# Reshaping a minibinder against Ribonuclease T(1)

The target is Ribonuclease T(1) from Methylotuvimicrobium: MRGFPRWLILVALIVGLAQWWNFDTSIIDEAKTIIGSTEGSTKHDTETAFLPKEAYLTIRRIQQGGPHPYPQDDKTFFNRERHLPQKPRGYYREYTVDTPGLSHRGARRIVTGGQPPQVWYYTDDHYNSFRAFPVPQ

The starting minibinder: MKIKNVKLELKDGKKVSVFEAEDENEASAYDIENKINYIVYKKDGKYYYAVYNEKTKKNEEYEFDTLEEVIEFIKKNWPEIGKIFSQ

Every structure and binding verdict here is a prediction drawn from a modeled interface, not a measurement.

## Around the target's H104 and R105

Consider K2E with A50G, a pair of binder substitutions predicted to leave binding about the same. Loop position 2 has no lasting contact with the target either way. A50, on strand 5, rests against the target's H104, and glycine gives up that contact. The binder shifts: its E22 loses bonds to target R105 and H126, while its K15 gains a salt bridge to target E81. Such trades may roughly cancel. The starting design remains the parent sequence, the best so far and the base for the next variant.

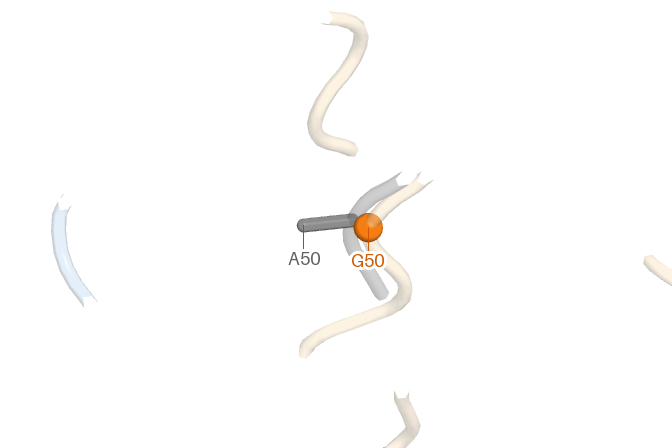
A50G, with no target residue near enough to draw; close-ups show the old side chain in gray, the new one in orange and target residues in blue. These views use one predicted model apiece and draw its polar contacts as dashes; the text goes by what most predictions agree on, which may be fewer bonds.

The E26W and Y52I variant is one to drop, with far worse predicted binding. In the parent, loop residue E26 forms a salt bridge with the target's R105, and Y52 on strand 5 lies against target T99 and L102. The variant cannot be placed reliably, so its contacts are unknown. Tryptophan lacks the charge that complements arginine, and isoleucine lacks tyrosine's broad ring, so either could be responsible.

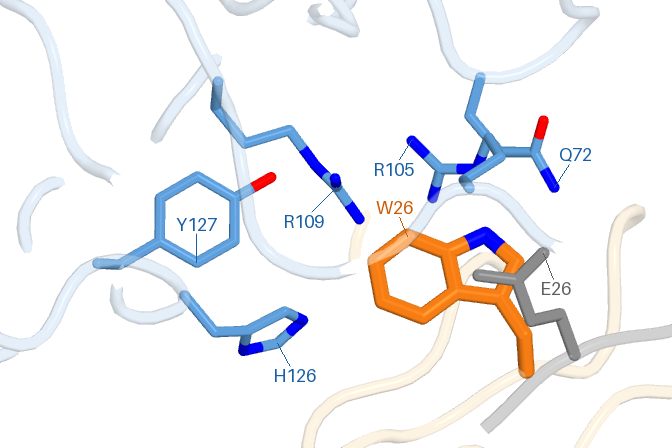
E26W laid onto the parent's pose, with target Q72, R105, R109, H126 and Y127.

With I39L and K57L, the binder's predicted affinity falls sharply, and no dependable binding arrangement emerges. I39, on strand 4, had pressed against the target's H104, while K57, on strand 6, sat near the similarly positive target R108. Removing that repulsion sounds helpful, so perhaps leucine's different branching fits poorly against the histidine, though the two effects cannot be separated.

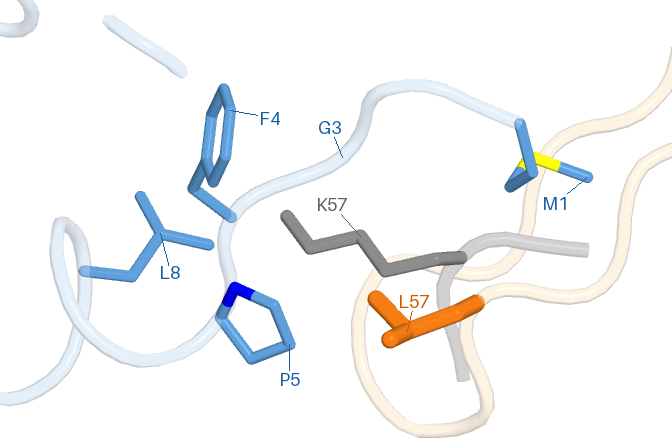
K57L laid onto the parent's pose, with target M1, G3, F4, P5 and L8.

Binding after N37F and N59K is predicted to improve, and this variant becomes the parent sequence. N37, on strand 4, had made a hydrogen bond to the backbone of target A107. In a different pose, F37 nestles against target H104, G106, A107 and H126. On strand 6, K59 keeps the asparagine's contact with target L102 but exchanges a hydrogen bond to target H104 for one to the backbone of target G101. A flat aromatic ring plausibly suits a patch of histidines and small residues, although the lysine may share the credit.

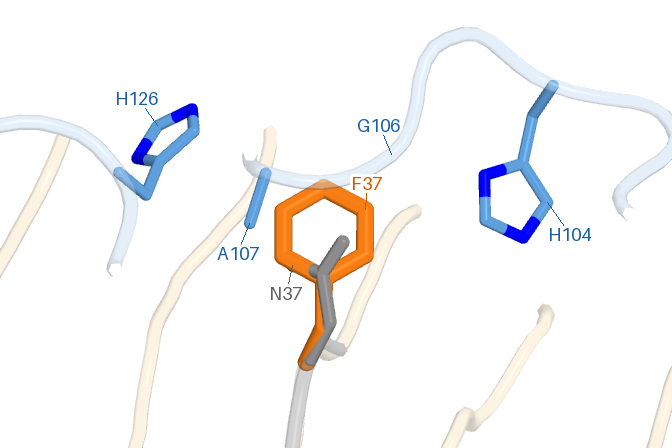
N37F in the variant's pose, with target H104, G106, A107 and H126.

## The binder loop beside the target's Q72

What K4M, E20A and A21L produce together is weaker predicted binding, so none is kept. Neither loop residue K4 nor strand 2 residues E20 and A21 had a persistent target contact. Afterward, only L21 reaches the target, grazing its Q72 and R105, and the binder sits differently. Extra hydrophobic bulk beside these polar residues may be unwelcome, but such faint contacts explain little.

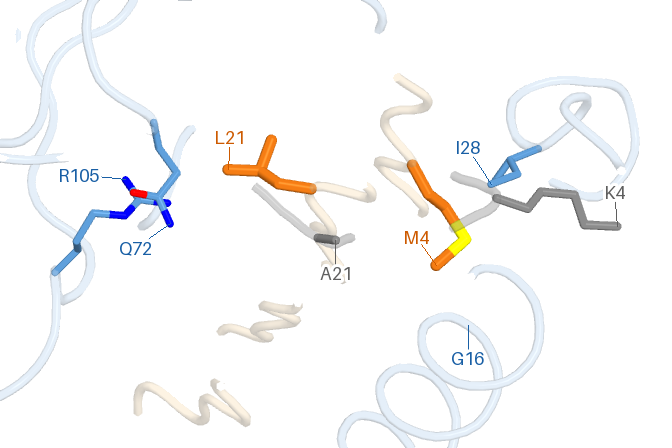
A21L and K4M in the variant's pose, with target G16, I28, Q72 and R105.

Consider D23I with A29V, which is expected to worsen binding greatly. The binder's D23 lies against target Q72 and hydrogen bonds to it, something an isoleucine side chain cannot do. A29, on strand 3, has no regular partner on the target, though a bulkier valine could disturb the binder's own packing. Without a trustworthy model of the new complex, both explanations remain open.

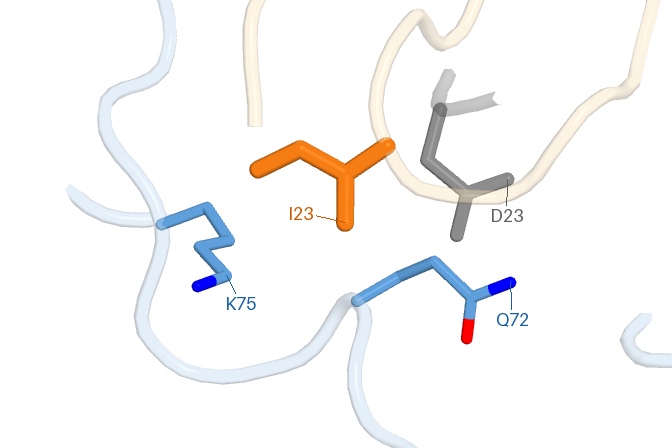
D23I laid onto the parent's pose, with target Q72 and K75.

The E26N and I84L variant is set aside, as it is predicted to bind far worse and finds no convincing placement. In the current parent, E26 both hydrogen bonds to target Q72 and pairs with target R105. Asparagine is still polar, but it is shorter and uncharged. Since I84, in the binder's helix, does not engage the target, losing the glutamate is the likelier cause.

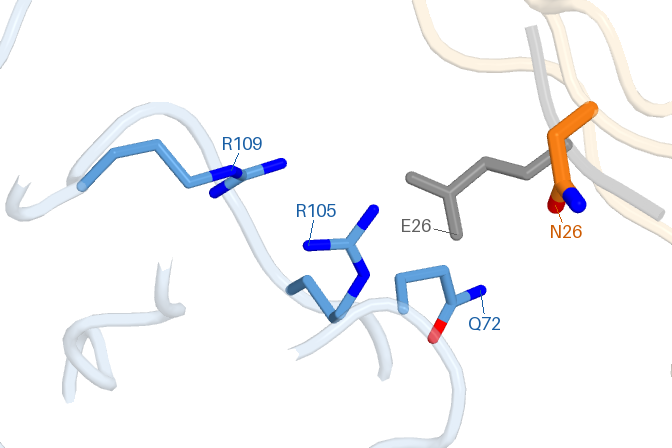
E26N laid onto the parent's pose, with target Q72, R105 and R109.

## Along the target loop from D124 to N128

With S28Q and I32Y, computed affinity drops steeply. The parent's S28, on strand 3, hydrogen bonds to target H126, and its loop residue I32 leans on target N128. Both replacements are larger, so crowding against this target loop is a reasonable guess, but the variant's position is too uncertain to confirm it.

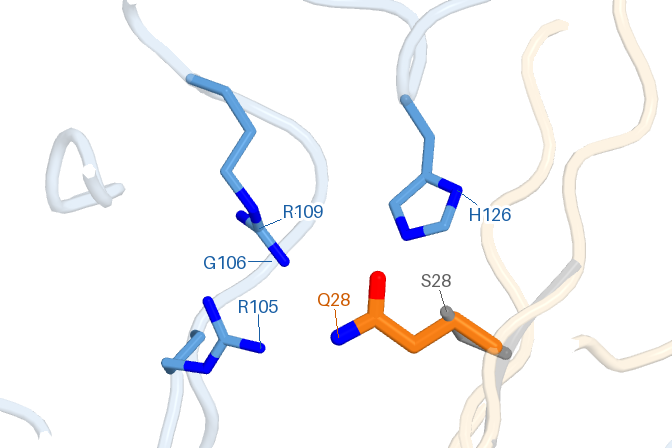
S28Q laid onto the parent's pose, with target R105, G106, R109 and H126.

Predicted binding after K4F and E54I deteriorates badly, leaving no credible pose. These binder loop positions contribute little directly: K4 has no stable contact, and E54 only brushes target A107 and D124. Exchanging charged loop residues for greasy ones may be costly, but the old contacts do not account for so large a loss.

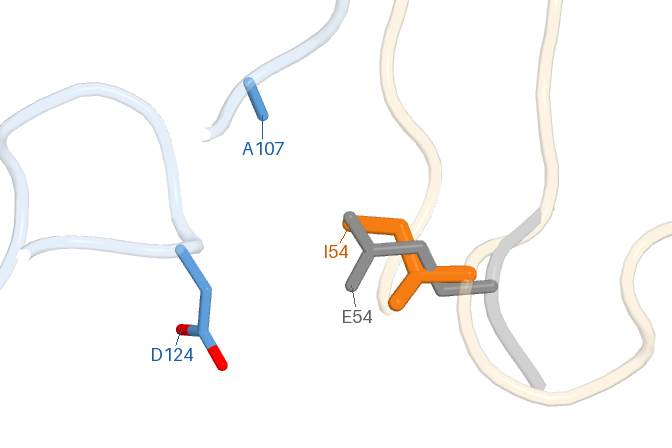
E54I laid onto the parent's pose, with target A107 and D124.

What E54L and E80D produce is much weaker modeled binding, again without a reliable placement. E80D is a conservative substitution at a helix position with no steady hold on the target, so suspicion falls on position 54. Like isoleucine, leucine has no polar side-chain group to offer near target D124. Neither substitution is tested alone, however.

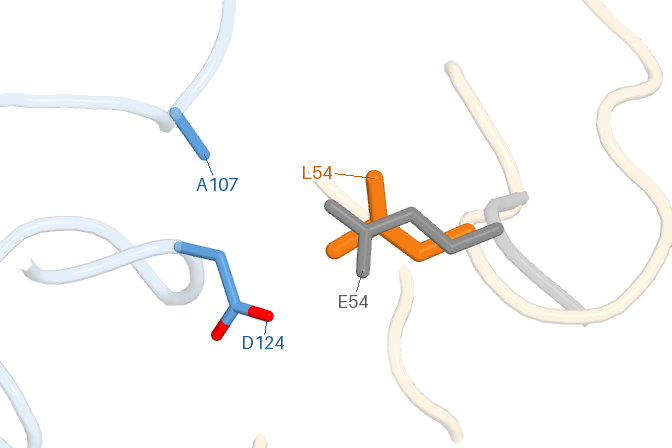
E54L laid onto the parent's pose, with target A107 and D124.

## Across from the target's S103 to R105

Consider K4E with E26F, which is predicted to weaken binding severely and leaves the complex unresolved. K4 has no target partner to lose, whereas phenylalanine at position 26 can reproduce neither the hydrogen bond to target Q72 nor the salt bridge to target R105. Aromatic rings can stack against arginine, but nothing from the tryptophan or phenylalanine variants suggests that this can replace the charge pair.

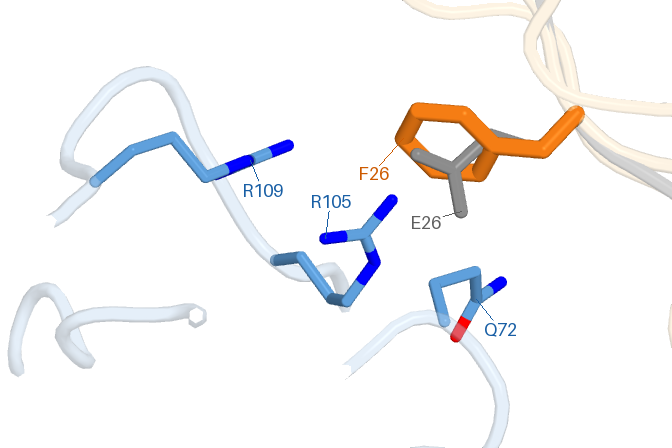
E26F laid onto the parent's pose, with target Q72, R105 and R109.

The Y38F, Y41G and I84F variant brings no clear gain or loss in predicted binding, so the parent sequence stands. Binder positions 38 and 84 have no sustained target contact before or after. Y41, on strand 4, hydrogen bonds to target S103 and rests on target H104, and glycine surrenders both interactions. The binder shifts and its S28 settles against target H126, which may compensate. A residue can look well connected and still be replaceable.

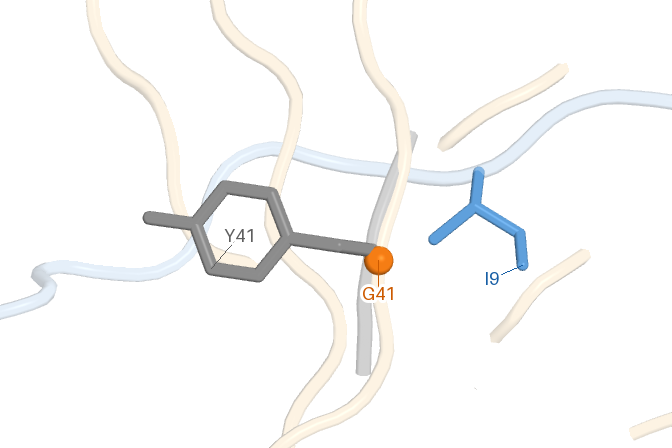
Y41G in the variant's pose, with target I9.

## Around the target's D125 and H126

With I32Q and P79G, predicted affinity rises, and both substitutions enter the parent sequence. Where I32 lay against target N128, Q32 sits against target D125 and hydrogen bonds to it. An amide is a natural partner for aspartate, and a flexible glutamine may fit where the earlier tyrosine was too bulky. Position 79, in the helix, makes no steady contact, though removing a proline could alter the backbone. The pose also shifts, bringing the binder's Y52 back against target T99 and its K57 near target R108, while its K59 stops packing against target L102. The gain therefore cannot be assigned to the new bond alone.

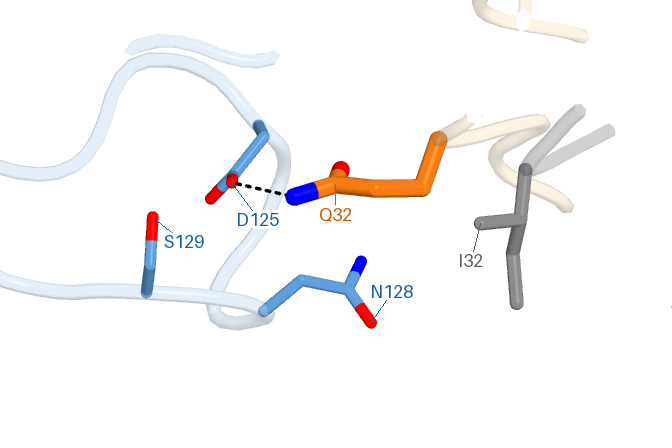
I32Q in the variant's pose, with target D125, N128 and S129.

Binding after E26Q and F37L is computed to be far poorer, with no dependable pose. Glutamine has nearly the shape of glutamate but cannot form the salt bridge to target R105. Leucine remains hydrophobic but lacks the flat face that F37 presents to target H104, G106, A107 and H126. Either loss could be enough, and the result fits the pattern of every other variant that removes E26.

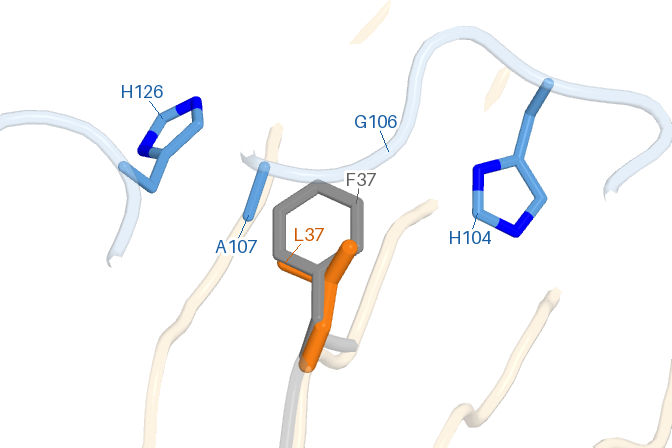
F37L laid onto the parent's pose, with target H104, G106, A107 and H126.

## Binder strand 5 and the surrounding loops

What N5D and E54Q produce is tighter predicted binding, and both are carried forward. Loop position 5 has no consistent target contact in either form. E54 had only skimmed target A107 and D124, whereas Q54 hydrogen bonds to the backbone of that aspartate. Elsewhere, the binder's K57 is no longer close to target R108, and its Q32 packs less against target D125. The isoleucine and leucine variants also removed the charge at position 54 and fared badly, so any benefit here probably depends on keeping a polar group that can bond.

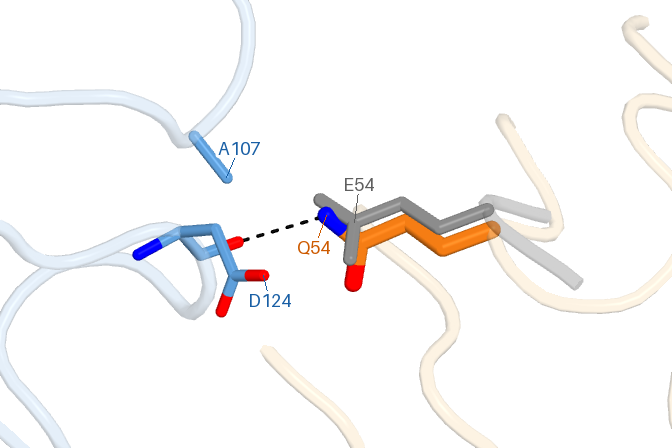
E54Q, with target A107 and D124.

Consider N25H, S28T and Y52H, which together are predicted to improve binding and give a new parent sequence. N25 had no firm contact, but H25 reaches from its loop to lie against target P71 and Q72. T28 trades serine's hydrogen bond to target H126 for packing against it, suggesting room for an extra methyl group, if perhaps not for the earlier glutamine. H52 keeps the contact with target L102 and lets go of target T99. The added packing may outweigh these losses, but no single substitution can claim the gain.

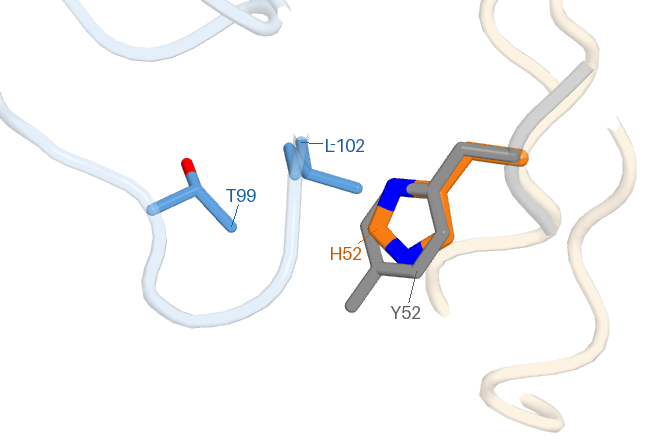
Y52H, with target T99 and L102.

## The interface as a whole

That last variant is the best overall, with a confidently modeled interface and far better predicted binding than the starting design. It carries N5D, N25H, S28T, I32Q, N37F, Y52H, E54Q, N59K and P79G.

Its sequence: MKIKDVKLELKDGKKVSVFEAEDEHEATAYDQENKIFYIVYKKDGKYYYAVHNQKTKKKEEYEFDTLEEVIEFIKKNWGEIGKIFSQ

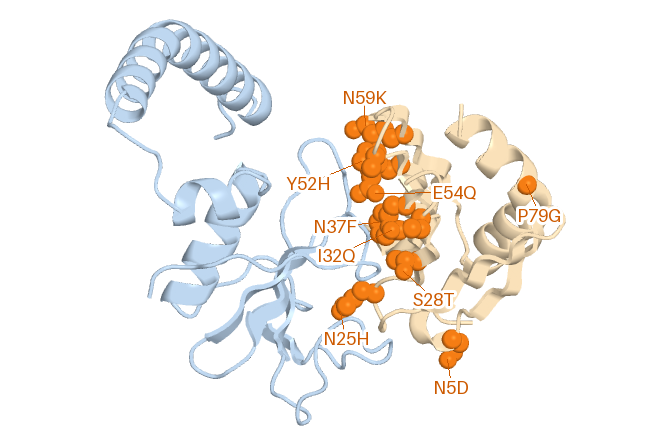
The final complex, with the target in pale blue, the binder in pale orange and side chains that differ from the start as orange spheres.

The site on this target is made almost entirely of loops, and the predictions favor a binder that packs against its histidines and surrounds them with matched polar contacts. At the center, that means an aromatic ring at binder position 37 against target H104, G106, A107 and H126, supported by isoleucine at 39 and a small side chain such as threonine at 28. The most consistent signal is for glutamate at 26, opposite target R105: every variant that replaces it fares far worse, although each carries another substitution too.

Around that center, the predictions favor glutamines at binder positions 32 and 54, bonding to target D125 and the backbone of target D124. They also favor aspartate at 23 and histidine at 25 beside target Q72, a ring at 52 against target L102, and lysine at 59 reaching the backbone of target G101. The binder's E22 bonds to target H126, and its Y41 and E61 to target S103, though the tyrosine appears dispensable.

What the predictions discourage is removing the charge at binder position 26, putting purely hydrophobic side chains at 23 or 54, and adding much bulk at 28 and 32. Even mild-looking changes to leucine at 37 or 39 deserve caution. Because the substitutions all arrive in groups, these preferences are inferences, but together they favor keeping hydrophobic packing near the target's histidines and offering polar partners to the loops around them.